Mutating a minibinder against a DUF309 domain-containing protein

Target, a DUF309 domain-containing protein from Bacillaceae: MYPTAYLDYLIYFHVERDYFECHEVLEEYWKEHDPKNRSSHWVGLIQVAVGLYHHRRGNINGASRMYDKAINILKKNKDALSKLGINGSELEKRLLAQKKIAATSNHTFVDIDLPVEKEEVFQACQKRCEQLGVNWKFHHDIHEDIIHKHTRRDRSDIILERTRKLALRNKQNPK

Starting minibinder: MWERIRRFIANNPEARRLAERLERAGVDVEDALYAAAMIPSDRLSDLSMEMLLAWAGNDPEARRDLRRLIALFYRYLNQ

All structures here were modeled, and every effect on binding is a prediction, not a measurement.

Mutant 1. Changing binder aspartate 31 to valine made predicted binding much weaker than in the starting design. From helix 3, Asp31 had formed a salt bridge with target Arg57. Valine is uncharged and cannot supply that pairing, and the mutant could not be placed reliably on the target. The salt bridge may therefore help position the binder, and Asp31 was kept.

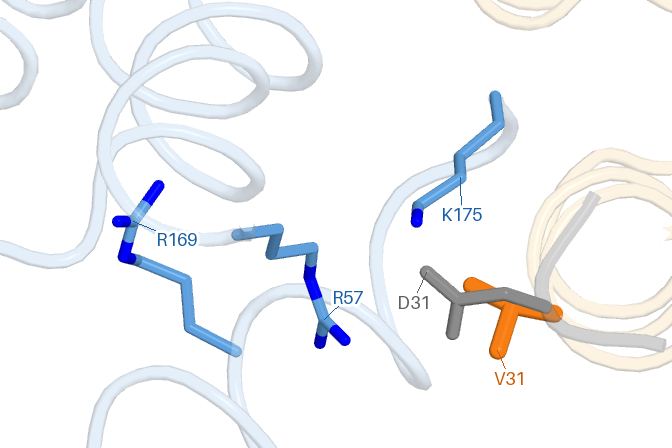
Binder aspartate 31 to valine, with the old side chain in gray, the new one in orange and target Arg57, Arg169 and Lys175 in blue. Dashes in these pictures mark polar contacts in a single prediction; the text goes by what most predictions agree on, which may be fewer bonds.

Mutant 2. Two binder mutations, arginine 6 to asparagine and tryptophan 55 to alanine, were together predicted to be deleterious. Position 6, in helix 1, had no consistent target contact with either residue. In helix 4, Trp55 had rested against target Tyr53 and His54, whereas alanine only grazed target His54 and Asn59. Binder Ala54 also lost its backbone hydrogen bond to target Asn59, although binder Met51 gained contact with target His23. Removal of the large ring was a plausible cause, but neither mutation was tested alone. The starting design remained the best so far.

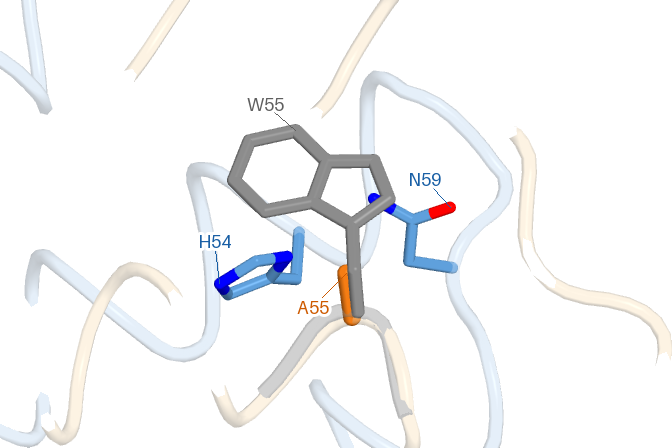
Binder tryptophan 55 to alanine beside target His54 and Asn59, with the old binder laid onto the new pose.

Mutant 3. Binder alanine 54 to serine was expected to hurt binding badly. Ala54, in helix 4, had nestled against target His54, Gly62 and Met66 while making a backbone hydrogen bond to target Asn59. With serine, no dependable binding arrangement emerged. Serine adds only a hydroxyl, which suggested a site with little spare room or no partner for a polar group. Alanine stayed.

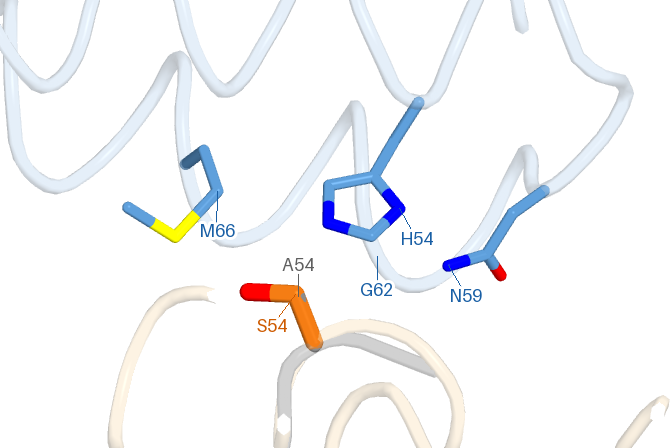
Binder alanine 54 to serine, laid onto the earlier design's pose, with target His54, Asn59, Gly62 and Met66.

Mutant 4. With binder arginine 6 changed to isoleucine, predicted binding was weaker. Neither side chain held a steady contact with the target from helix 1, so the contacts did not explain the result. The mutation was dropped, but it gave further reason not to blame mutant 2 entirely on the missing tryptophan.

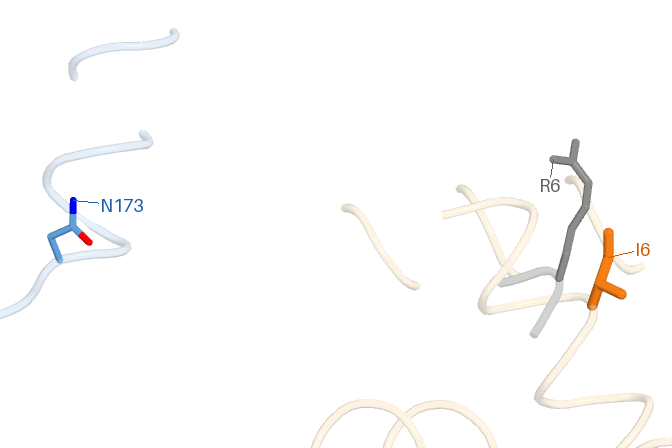
Binder arginine 6 to isoleucine, shown with target Asn173.

Mutant 5. Mutating binder leucine 47 to asparagine was predicted to be damaging. Leu47, in helix 4, had lain against target Glu27, Trp30, Val43 and Ile46, a mostly hydrophobic patch. Asparagine still touched Trp30 and Val43 and hydrogen bonded to Glu27, but it no longer reached Ile46, and binder Ser48 lost its backbone hydrogen bond to Glu27. Elsewhere, binder Trp2 met target Thr151, and binder Asp31 and Tyr34 engaged target His150. These gains apparently did not make up for putting a polar amide in a greasy patch, and the starting design stood.

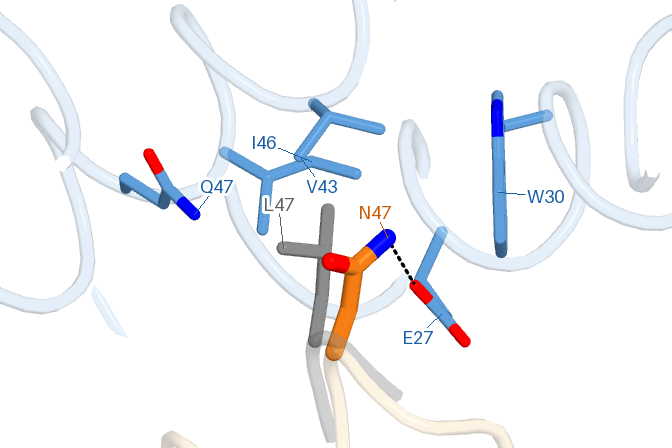
Binder leucine 47 to asparagine among target Glu27, Trp30, Val43, Ile46 and Gln47, with the old binder laid onto the new pose.

Mutant 6. Binder methionine 38 to arginine was predicted to be beneficial. Both side chains leaned on target Phe20 from helix 3, and the only new interaction brought binder Arg43 near the like-charged target Lys31, hardly a source of attraction. The contacts thus offered no direct explanation. One possibility was that arginine's long carbon stem preserved the packing while its positive tip suited acidic residues such as target Glu21, though no salt bridge appeared. This mutant became the best design so far, and binder Arg38 was carried forward.

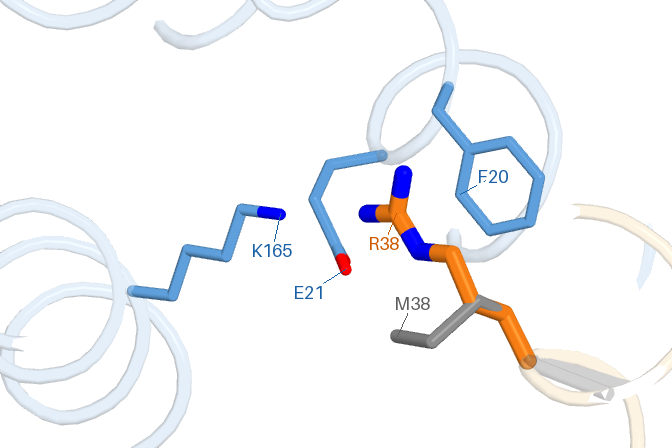
Binder methionine 38 to arginine with target Phe20, Glu21 and Lys165, the old binder laid onto the new pose.

Mutant 7. Combining binder tryptophan 2 to glutamine with arginine 38 to isoleucine left predicted binding much weaker than in the best design so far. Position 2, in helix 1, had no lasting target contact before or after. Ile38 kept target Phe20 and added target His150 and Ile158, but the binder shifted. Its Asp31 and Tyr34 picked up target His150, while its Ile39 left target Phe20 and its Trp55 left target Tyr53. The new contacts may have been a poor trade for the old, although the effects of the two mutations could not be separated. Neither was kept.

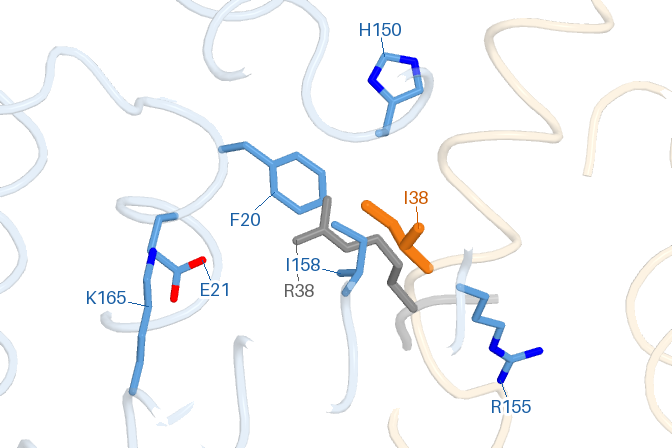
Binder arginine 38 to isoleucine, with target Phe20, Glu21, His150, Arg155, Ile158 and Lys165.

Mutant 8. Binder arginine 6 to lysine was predicted to be neutral. Position 6 again made no persistent target contact, and binder Arg43 was no longer close to target Lys31. Set beside the isoleucine result, this hinted that a long, positive side chain suits this spot, perhaps for reasons within the binder itself. The best design so far retained Arg6.

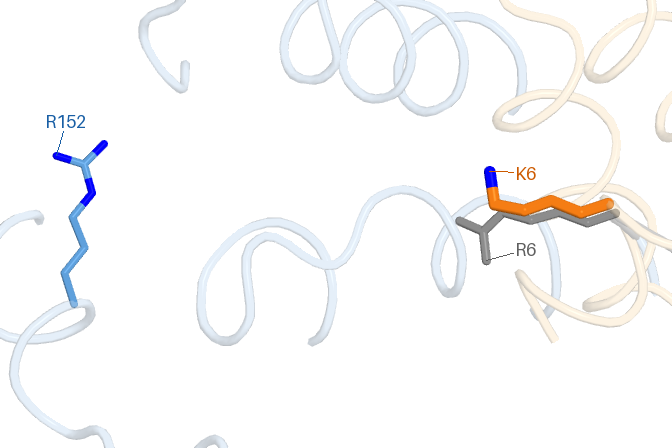
Binder arginine 6 to lysine, shown with target Arg152.

Mutant 9. Changing binder arginine 38 to leucine was expected to hurt. Leucine maintained the contact with target Phe20 and also touched target Arg162, but the binder moved on the target, as it had in the isoleucine mutant. Hydrophobic contact with Phe20 seemed to be only part of what arginine offered, and arginine was retained.

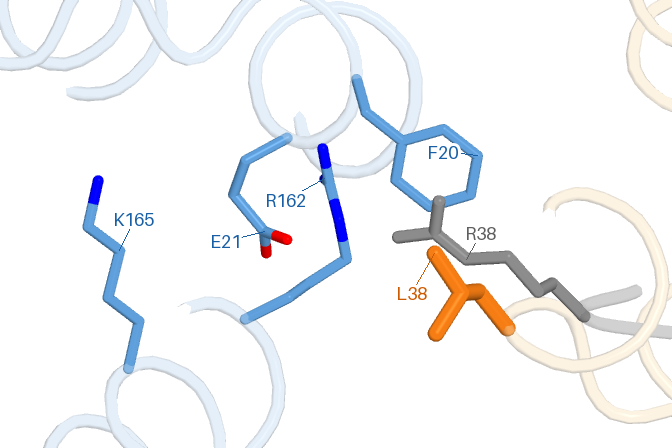
Binder arginine 38 to leucine, with target Phe20, Glu21, Arg162 and Lys165.

Mutant 10. Binder arginine 38 to glutamate was predicted to be strongly deleterious. Glutamate still lay against target Phe20, but the pose changed and binder Arg43 moved away from target Lys31. Every residue tried at position 38 touched Phe20, so that contact alone could not account for their differences. Charge offered a reasonable inference: positive arginine did best, the uncharged residues did less well, and glutamate may have been repelled by target Glu21. The mutation was discarded.

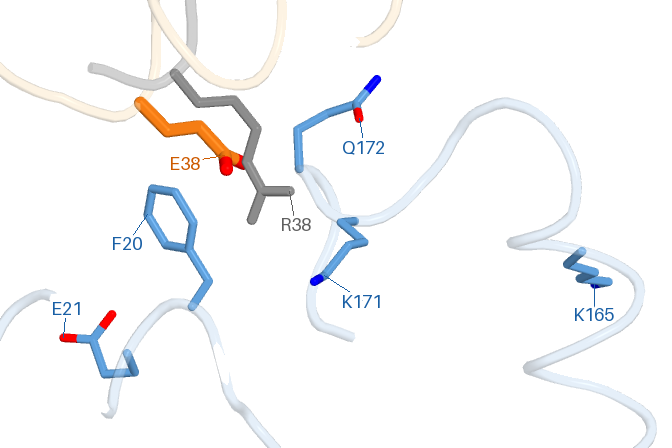
Binder arginine 38 to glutamate, with target Phe20, Glu21, Lys165, Lys171 and Gln172.

Mutant 11. When binder alanine 54 was mutated to histidine, predicted binding became far weaker. The modeled complex was too uncertain to assign new contacts. An imidazole ring probably could not fit where alanine's methyl group had met target His54, Gly62 and Met66, since glycine in a helix lets a partner approach very closely. The best design so far was unchanged.

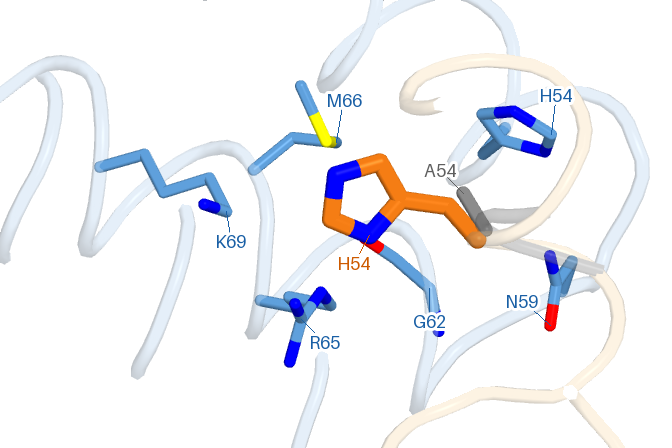
Binder alanine 54 to histidine, laid onto the earlier design's pose, with target His54, Asn59, Gly62, Arg65, Met66 and Lys69.

Mutant 12. Binder methionine 51 to phenylalanine was predicted to be advantageous. From helix 4, Met51 had contacted target Phe20, Val50 and Tyr53 and made a backbone hydrogen bond to target His54. Phenylalanine preserved all of these and added packing against target His23 and His54. A broad, rigid ring likely filled this aromatic-rich pocket better than flexible methionine did. Phe51 joined Arg38 in the new best design so far.

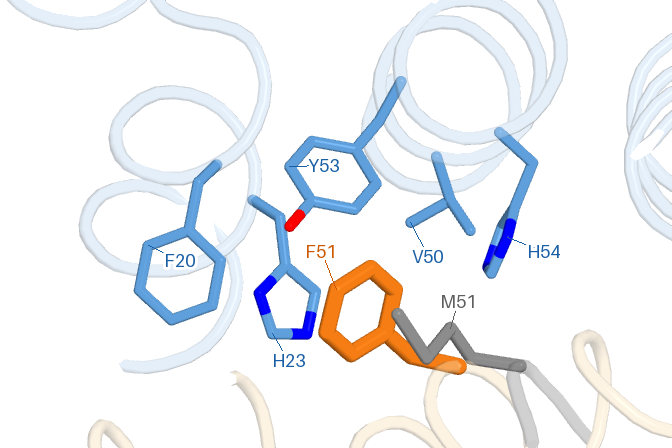
Binder methionine 51 to phenylalanine among target Phe20, His23, Val50, Tyr53 and His54.

Mutant 13. Mutating binder leucine 47 to histidine was predicted to be severely damaging. Of leucine's four target partners, histidine kept Trp30 and Val43 but lost Glu27 and Ile46. The backbone hydrogen bond between binder Ser48 and target Glu27 also disappeared. Both polar replacements at position 47 had now failed to reach Ile46, consistent with a patch that prefers leucine's shape and hydrophobicity. Leu47 stayed.

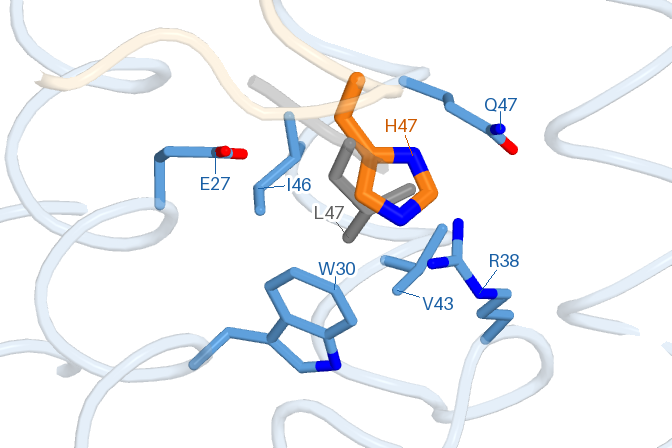
Binder leucine 47 to histidine, with target Glu27, Trp30, Arg38, Val43, Ile46 and Gln47.

Mutant 14. Binder asparagine 58 to tryptophan was expected to hurt greatly. Asn58, in the loop after helix 4, had hydrogen bonded to target Arg65, whereas the mutant found no convincing position on the target. Loss of that bond, the bulk of the indole or strain in the loop could each have contributed. Asparagine was kept.

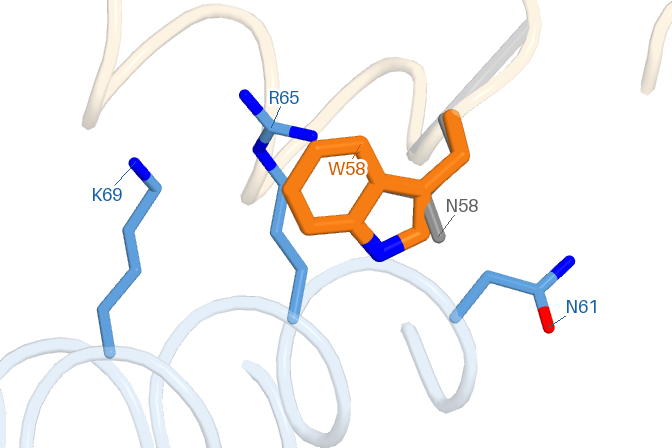
Binder asparagine 58 to tryptophan, laid onto the earlier design's pose, with target Asn61, Arg65 and Lys69.

Mutant 15. Changing binder alanine 54 to tyrosine gave much weaker predicted binding. Alanine's close fit against target His54, Gly62 and Met66 again gave way to an unreliable model of the complex. Serine, histidine and tyrosine are all larger and more polar than alanine, so a tight, nonpolar site would account for all three results. The mutation was not carried forward.

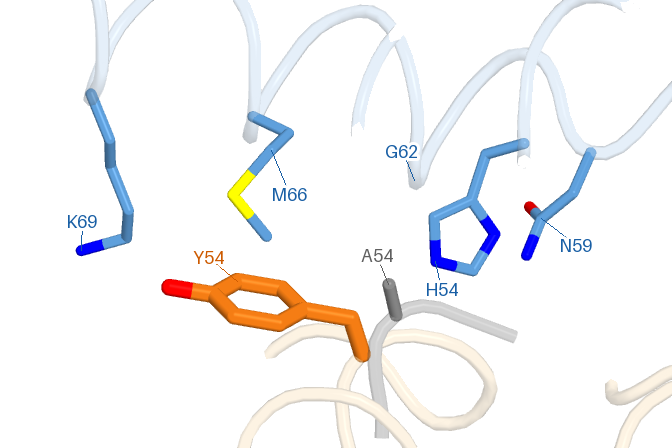
Binder alanine 54 to tyrosine, with target His54, Asn59, Gly62, Met66 and Lys69.

Mutant 16. With binder isoleucine 39 to methionine and tryptophan 55 to tyrosine made together, predicted binding was stronger. In the loop after helix 3, Met39 touched target Phe20, as isoleucine had. Tyr55 preserved tryptophan's packing against target Tyr53 and His54 and added a hydrogen bond to Tyr53. Meanwhile, binder Ser48 lost its backbone hydrogen bond to target Glu27, and binder Phe51 lost its packing against target His54. The new hydrogen bond may have helped, but neither mutation was isolated, so the credit belonged to the pair. Both were kept.

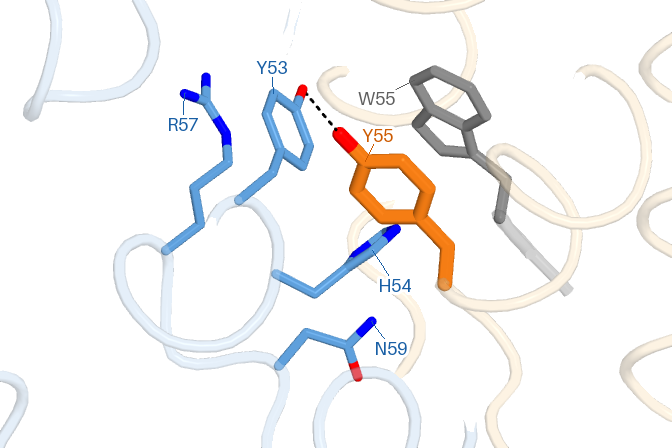
Binder tryptophan 55 to tyrosine, with target Tyr53, His54, Arg57 and Asn59.

Mutant 16 was the best design overall, and its modeled interface was confident. It carried methionine 38 to arginine, isoleucine 39 to methionine, methionine 51 to phenylalanine and tryptophan 55 to tyrosine. Its predicted binding was much stronger than that of the starting design.

Final minibinder: MWERIRRFIANNPEARRLAERLERAGVDVEDALYAAARMPSDRLSDLSMEFLLAYAGNDPEARRDLRRLIALFYRYLNQ

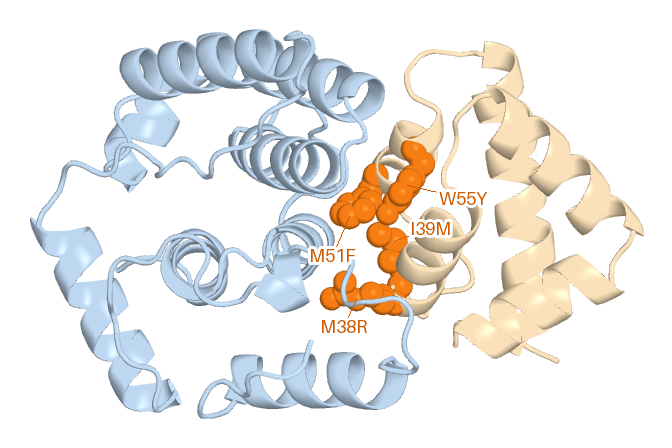
The whole final complex, with the target in pale blue, the binder in pale orange and side chains that differ from the start as orange spheres.

For this target, the predictions favored a closely fitted, largely hydrophobic face on binder helix 4. That meant leucine at 47 against target Trp30, Val43 and Ile46, phenylalanine at 51 among target Phe20, His23, Val50 and Tyr53, and a small alanine at 54 opposite target Gly62 and Met66. They also favored an aromatic ring at 55 against target Tyr53 and His54, with tyrosine doing best when paired with methionine at 39. Beside target Phe20, arginine was the preferred residue at binder position 38.

Polar contacts surrounded this core. The predictions favored keeping binder Asp31 for its salt bridge to target Arg57, and binder Asn58 for its hydrogen bond to target Arg65. The final model also paired binder Asp46 with target Arg38, binder Glu50 with target Arg65, and binder Ser45 and Ser48 with target Glu27, though these positions were never mutated. On the binder, the predictions argued against polar residues at 47, anything larger than alanine at 54, acidic or branched hydrophobic residues at 38, a bulky ring at 58 and, for less clear reasons, loss of the positive residue at 6.